Substitutions in a nanobody designed against ketosteroid isomerase

The surface that the binder covered on its target, a ketosteroid isomerase from Actinomycetota, was mostly helical. One helix presented small side chains beside an aspartate and a pair of arginines. A helical stretch near the C terminus offered threonine, arginine, leucine and tyrosine, and a loop added a phenylalanine followed by acidic residues. None of these binders was made or tested, so structures and binding effects alike were computed.

Target sequence: MDLSPEHDQLIDRLITAIQAADTEGVRAIYAPDARIWHNFDEREQTVDENLATLLDLHRRATGITYTEIQRYDAPGGCIEQHVLVGQAKGGPLRIPAMIRFWITDGRITRLEEYLDTRQALVMYTG

Starting nanobody: EVQLVESGGGLVQPGGSLRLSCAASGFKFPIAVMGWFRQAPGQEREFVALIVIRLGLTDYEDSAKGRFTISRDNAKNTVYLQMNSLKPEDTGVYFCAAQETGYGSPDEEQYWGQGTQVTVSS

The predicted pose of the binder on its target:
């Protein structure tokens, strides 16, 4: 049905924390045993592993910003479509992505992200 | 104590093949990217190939495209460089390089192996 205001606000806080490289802000939004999966992962990430990925993102690119955000209600949580932009040593970063979130008691218990990894190459070249 | 140990170098005739290996150990955090650089006598180290470990994404310098293939075996913490159709200009010391996930600047956290010699000559 309609996107829950609580879910919408939670993901806004998540996006804000990610853009700021605020790992403790991101941790506070995850359930402690949350599972994070990407369509290229061999296995799910723990919270600590995902936070390390966030720090690596900010090490390799500046101006990390989520743009073109659209959110939709989904069973047990919500979905967000967006474009991640930034500037990397290899050139401009532009990654369209879709994330499905599962949310319980105001915390993310699982997320699944789909993206094309080729669009991230600029973070590793140059 | 981080270690990158290269092997598989040697002398080969033009048109020949070699397979280099780089075994990684002692890293405290997951490895983000591994790659190969080559250094000819009197020259700077030049990029050859990389693989982004979690993404499986690869990239190559122009002359290596179509001839070299970088791959990984995550169970062994090892990357390989299969080098086919070797040319005399491929001659040099090949160094494995690696960066950990998420900590420090890329320049400060790049680790290097000792290198393995590749010589392509008649």
């Amino acid at each position: 049905m309609d996107l829950s205001p609580e879910h919408d606000q939670l993901i806004d806080r998540l996006i804000t924390a990610i853009q700021a490289a605020d790992t403790e802000g991101v941790r506070a939004i995850y359930a402690p045993d949350a599972r994070i999966w990407h369509n290229f992962d061999e296995r799910e990430q723990t919270v600590d592993e995902n936070l390390a990925t966030l720090l690596d993102l900010h090490r390799r690119a500046t101006g990390i910003t989520y743009t073109e955000i659209q959110r939709y209600d989904a069973p047990g949580g919500c979905i967000e479509q967006h474009v991640l932009v930034g500037q990397a040593k290899g050139g401009p970063l532009r990654i369209p992505a879709m994330i499905r979130f599962w949310i319980t008691d105001g915390r993310i218990t699982r997320l699944e992200e789909y993206l094309d990894t080729r669009q991230a190459l600029v973070m590793y070249t140059g | 104590e981080v270690q990158l140990v290269e092997s598989g170098g040697g002398l080969v005739q033009p048109g020949g093949s070699l397979r280099l290996s780089c075994a990684a150990s002692g890293f405290k955090f997951p490895i983000a990217v591994m790659g190969w650089f080559r250094q000819a006598p009197g020259q700077e180290r030049e990029f050859v190939a990389l693989i982004v470990i979690r993404l499986g994404l690869t990239d190559y310098e122009d002359s290596a495209k179509g001839r070299f293939t970088i791959s990984r075996d995550n169970a062994k913490n090892t990357v390989y460089l299969q080098m086919n159709s070797l040319k005399p200009e491929d001659t040099g010391v090949y160094f494995c390089a690696a960066q950990e996930t998420g900590y420090g600047s890329p320049d400060e956290e790049q680790y290097w192996g000792q290198g393995t010699q590749v010589t392509v000559s008649s």

Numbering ran sequentially along each chain, without an antibody scheme. The starting nanobody engaged the target mainly through two of its variable loops, CDR2 and CDR3. In CDR2, Arg54 reached the target's His38, Phe40 and Asp41, while Val52, Leu55, Leu57 and Asp59 of the binder lay along the C-terminal stretch. CDR3 followed the target helix from Ala52 to Arg60, and the framework residues Arg72 and Asn74 met the target's Glu42. Each mutant was built on the running best, initially this design, and compared with it.

Had the binder taken on E100P and G102I, the predicted result would have been a large loss of binding. In CDR3, Glu100 and Gly102 had made backbone hydrogen bonds to the target's Arg59 and Asp56, respectively. The mutant sat in a different pose, with Pro100 grazing the target's Arg43, and Ile102 lying against the target's Phe40 and Thr117 and bonding through its backbone to Tyr124. Proline and isoleucine both restrict a backbone, so either may have disfavored the original loop shape. Neither was kept.

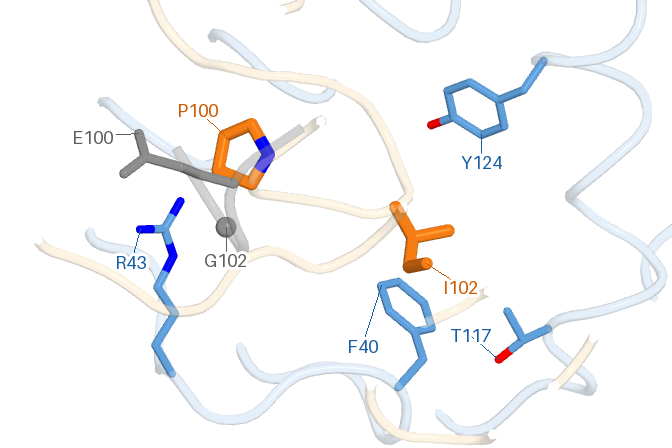
G102I and E100P near target Phe40, Arg43, Thr117 and Tyr124, with the old binder laid onto the new pose, old side chains gray, new ones orange and target residues blue. Here and below, any dashes link polar atoms that lie close in one sampled model; some don't hold up in repeat predictions, and the text doesn't count them.

After L55Y, the predicted affinity was about the same. The binder's Leu55 had rested on the target's Phe40 and Thr117, and tyrosine kept both while also reaching Tyr124. The binder's Arg54 gained a hydrogen bond to the target's Thr53 as well. This partly aromatic patch seemed to accept either large side chain, and the added contacts brought no clear benefit. Leucine stayed.

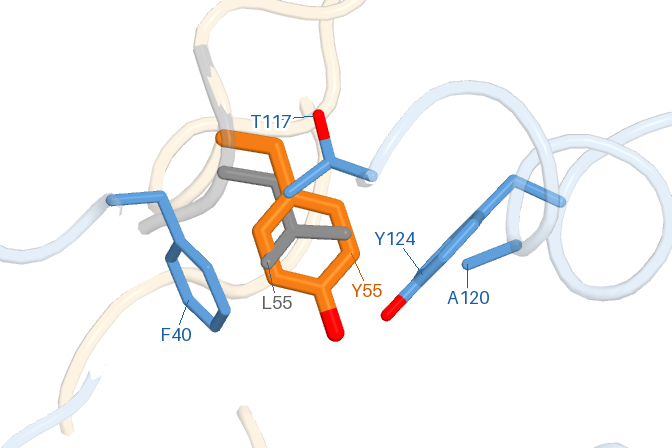
L55Y beside target Phe40, Thr117, Ala120 and Tyr124.

P106A likely made the modelled binder neither tighter nor looser than the running best. Pro106 in CDR3 had only brushed the target's Arg59, and alanine found no lasting contact. The binder's Thr101 also came away from the target's Asp56. Position 106 appeared to contribute little, and the substitution was not carried forward.

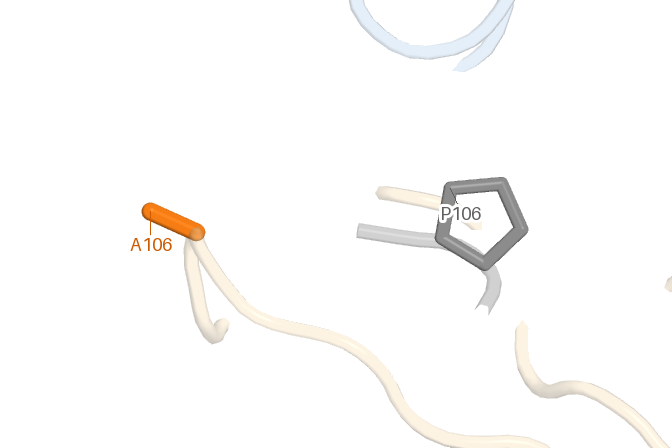
P106A, with the old binder laid onto the new pose and no target residue close enough to draw.

Computed against the running best, L50Q with R54G was strongly negative for binding. The binder's Arg54 had formed a hydrogen bond to the target's His38, packed against Phe40 and made a salt bridge with Asp41, whereas glycine scarcely reached that loop. The binder's Leu50 had skimmed the target's Tyr124 and Thr125, and glutamine there bonded to the Tyr124 backbone, while the binder's Val33 and Leu55 also settled against that tyrosine. These gains were probably outweighed by removing a long, positive side chain from an acidic loop, although the pair did not separate the effects. Both were dropped.

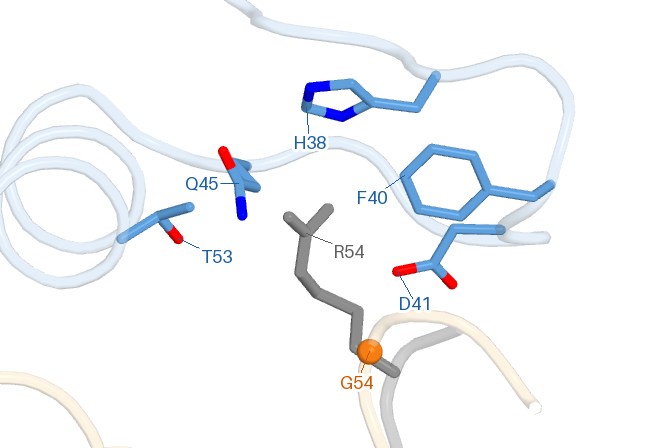
R54G with target His38, Phe40, Asp41, Gln45 and Thr53.

For L55V with E109H, the predicted binding outlook was strongly negative. Leu55 in CDR2 had covered the target's Phe40 and Thr117, and Glu109 in CDR3 had lain at the fringe of the target's Arg59. The mutant could not be placed reliably on the target, so no new contacts explained the result. The shorter reach of valine or the loss of a negative charge near arginine might have contributed. The running best was unchanged.

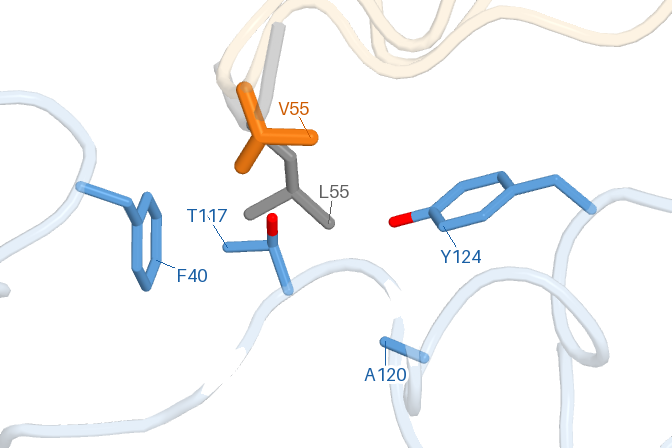
L55V with target Phe40, Thr117, Ala120 and Tyr124.

Had the binder taken on R54P alone, a large loss of binding would have been expected. Again the pose was too uncertain to interpret. Proline could offer neither the salt bridge to the target's Asp41 nor a side-chain hydrogen bond to His38, and it may also have distorted CDR2. This single substitution pointed directly to the importance of the binder's Arg54, which was retained.

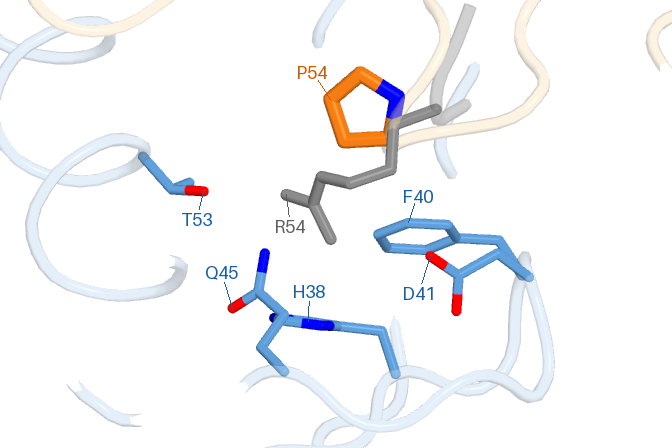
R54P with target His38, Phe40, Asp41, Gln45 and Thr53.

After Y103P, the computed affinity was essentially unchanged. Tyr103 in CDR3 had leaned on the target's Ala52 and Leu55, and proline made no persistent contact. Meanwhile, the backbone hydrogen bond to the target's Arg59 passed from the binder's Glu100 to its Gly102. The ring therefore seemed dispensable, perhaps because the loop still held the helix through its backbone. With no gain, tyrosine remained.

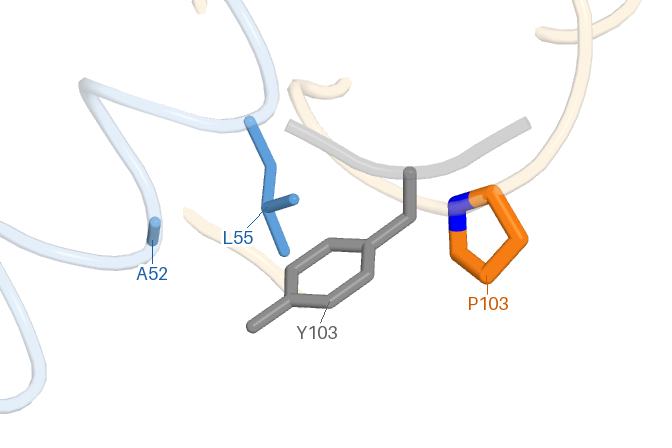
Y103P beside target Ala52 and Leu55.

T58W with T101L was predicted to make the binder tighter than the running best. In CDR2, Thr58 had hardly met the target's Arg118, whereas Trp58 bonded to it through the backbone. In CDR3, Thr101 had touched the target's Asp56, and leucine extended that packing to Ala52. The binder's Leu55 also gained a backbone hydrogen bond to the target's Thr117 and contact with Tyr124. Better seating of CDR2, more nonpolar cover on the helix, or both could have been responsible. This mutant became the running best.

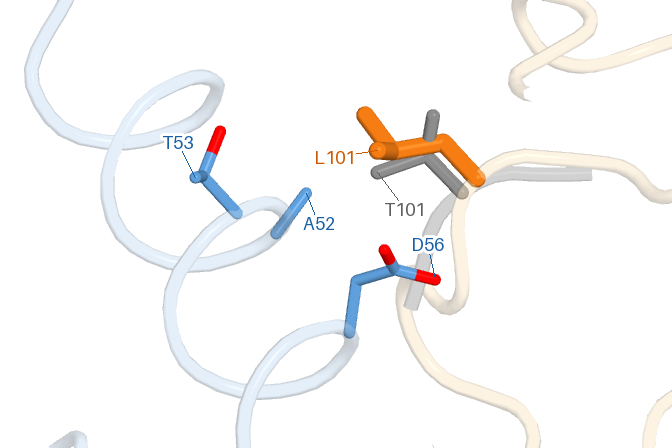
T101L with target Ala52, Thr53 and Asp56.

Computed against that new running best, R54H with P106D was negative for binding. The binder's Arg54 had held the target's Phe40 and Asp41, but histidine instead packed against and hydrogen-bonded to the target's Tyr124. The binder's Asp106 lost proline's faint contact with the target's Arg59. Since alanine had been tolerated at 106, the likelier cause was that the shorter, mostly neutral histidine gave up the salt bridge, though a cost from aspartate could not be excluded. The pair was set aside.

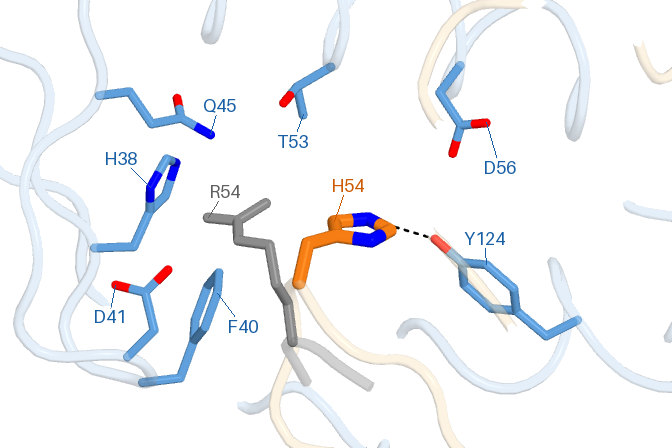
R54H among target residues including His38, Phe40, Asp41 and Tyr124.

The modelled binding outlook for D59L with L101N was strongly negative. In CDR2, Asp59 had lain against the target's Leu121, and leucine spread onto Tyr124 and Thr125 too. The binder's Asn101 kept contact with the target's Ala52 and bonded to Thr53, but left Asp56. Elsewhere, the binder's Trp58 and Gly102 lost their backbone hydrogen bonds to the target's Arg118 and Asp56. Each substitution may thus have unseated its neighbor, and neither was kept.

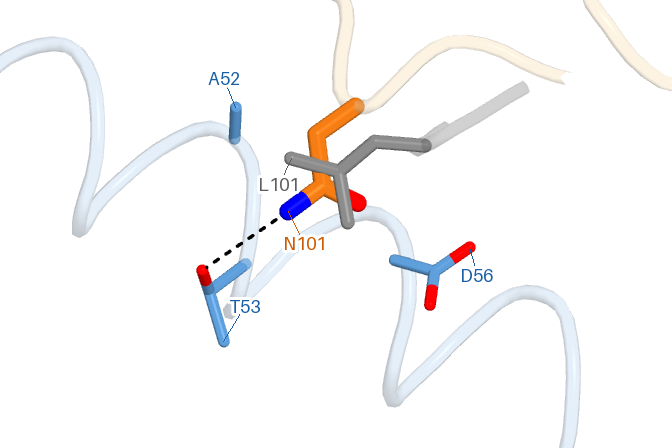
L101N with target Ala52, Thr53 and Asp56.

When the binder took on L101I and D107P, the predicted result was an improvement in binding. Isoleucine at 101 kept the target's Asp56 and exchanged Ala52 for Thr53. Further along CDR3, Asp107 had lacked a stable partner, whereas proline nestled against the target's Arg59 and Arg60. Arginine offers a hydrocarbon stem as well as a charge, and proline may have used that surface while stiffening the loop. The credit could not be divided, and both substitutions entered the running best.

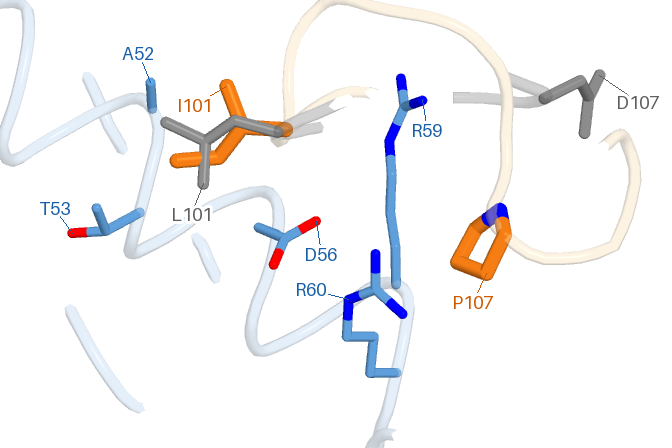
L101I and D107P with target Ala52, Thr53, Asp56, Arg59 and Arg60.

After Y103L and P107Y, the predicted affinity was lower. The binder's Leu103 still touched the target's Ala52 but no longer the target's Leu55. Tyr107 replaced proline's packing on the target's Arg59 and Arg60 with a backbone hydrogen bond to Arg59. Backbone bonds also vanished from the binder's Gly102 to the target's Asp56 and Arg59, and from the binder's Gly104 to that same arginine. Because position 103 had earlier tolerated losing its aromatic ring, removal of Pro107 seemed the more probable cause. The running best stood.

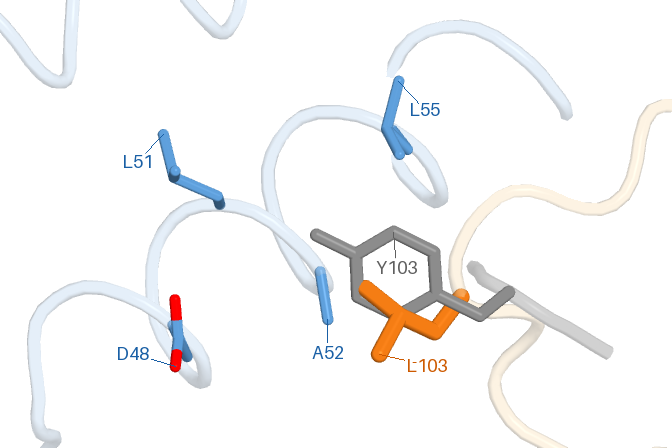
Y103L with target Asp48, Leu51, Ala52 and Leu55.

S105R likely made the modelled binder tighter than the running best. Serine and arginine at this CDR3 position both made only glancing contact with the target's Arg59, so the contacts did not explain the gain. An indirect effect on the loop was possible but not shown. Arg105 was carried forward.

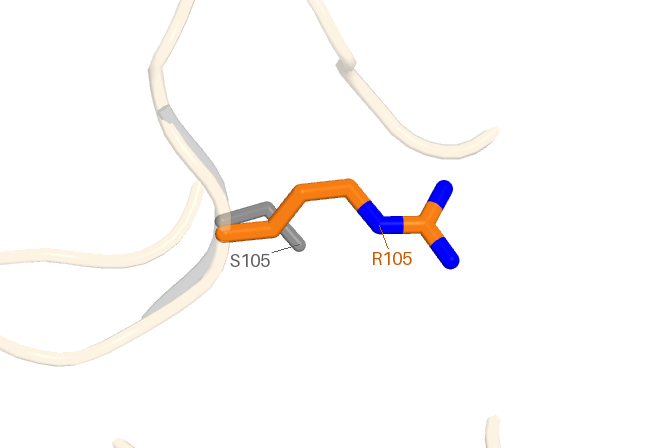
S105R, with no target residue close enough to draw.

Computed against the running best, G104Q was negative for binding. Gly104 in CDR3 had made a backbone hydrogen bond to the target's Arg59. Glutamine held no consistent contact, and the neighboring Tyr103 slipped off the target's Ala52. Glycine permits backbone angles that other residues resist, and the loop probably needed that freedom to reach the arginine. Glycine was retained.

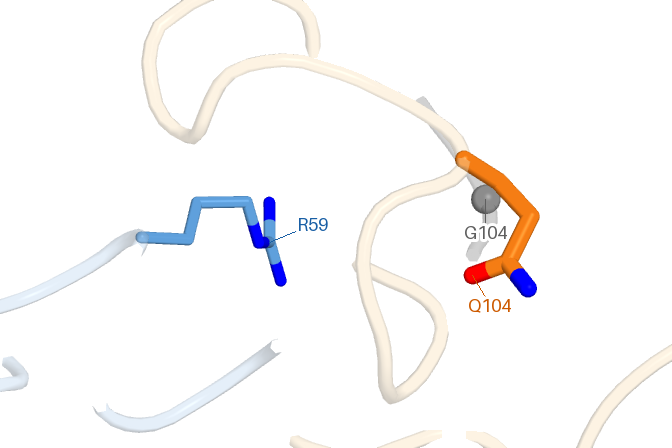
G104Q beside target Arg59.

For D59L with P107Y, the predicted binding outlook was strongly negative. The binder's Asp59 had contacted the target's Leu121 and Thr125, and leucine kept only Leu121. Tyr107 packed on the target's Arg59 and Arg60 as proline had, yet the binder's Gly102 and Gly104 lost their backbone bonds to that Arg59. Both mutants containing P107Y lost these bonds, suggesting that proline helped to organize the loop. D59L was never tried alone, so its share remained uncertain. Neither substitution was kept.

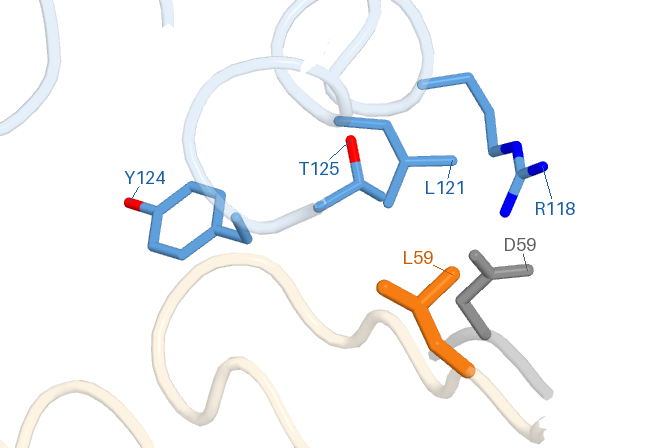
D59L with target Arg118, Leu121, Tyr124 and Thr125.

The best design overall carried T58W, T101I, S105R and D107P relative to the start. It was predicted to bind far better, and its interface was modelled with confidence.

Final nanobody: EVQLVESGGGLVQPGGSLRLSCAASGFKFPIAVMGWFRQAPGQEREFVALIVIRLGLWDYEDSAKGRFTISRDNAKNTVYLQMNSLKPEDTGVYFCAAQEIGYGRPPEEQYWGQGTQVTVSS

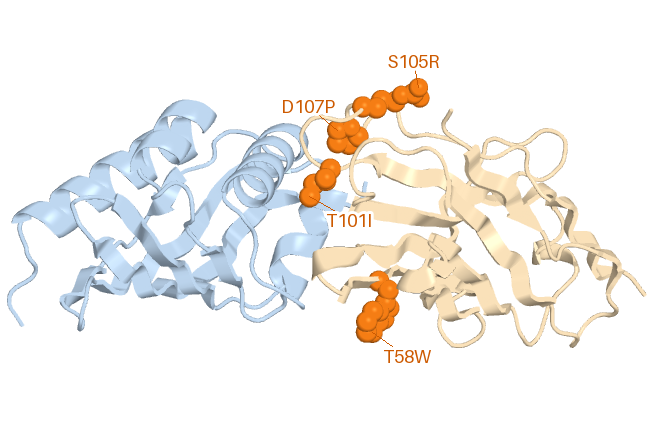
The whole final complex, with the target pale blue, the binder pale orange and the side chains that differ from the start as orange spheres.

In CDR2, the predictions favored arginine at 54, long and positive enough to lie across the target's Phe40 and pair with Asp41. They accepted leucine or tyrosine at 55, and favored designs with Trp58 and Asp59 along the target's C-terminal stretch. In CDR3, they favored a branched nonpolar residue at 101, glycines at 102 and 104 for backbone bonds to the target's Asp56 and Arg59, arginine at 105, and proline at 107 against the target's arginines. The evidence for binder positions 58, 59, 101, 102 and 107 came only from paired substitutions, while 103 and 106 each tolerated a single change. The predictions argued against replacing the binder's Arg54, adding side chains at those glycines, or gaining side-chain contacts at the expense of backbone hydrogen bonds.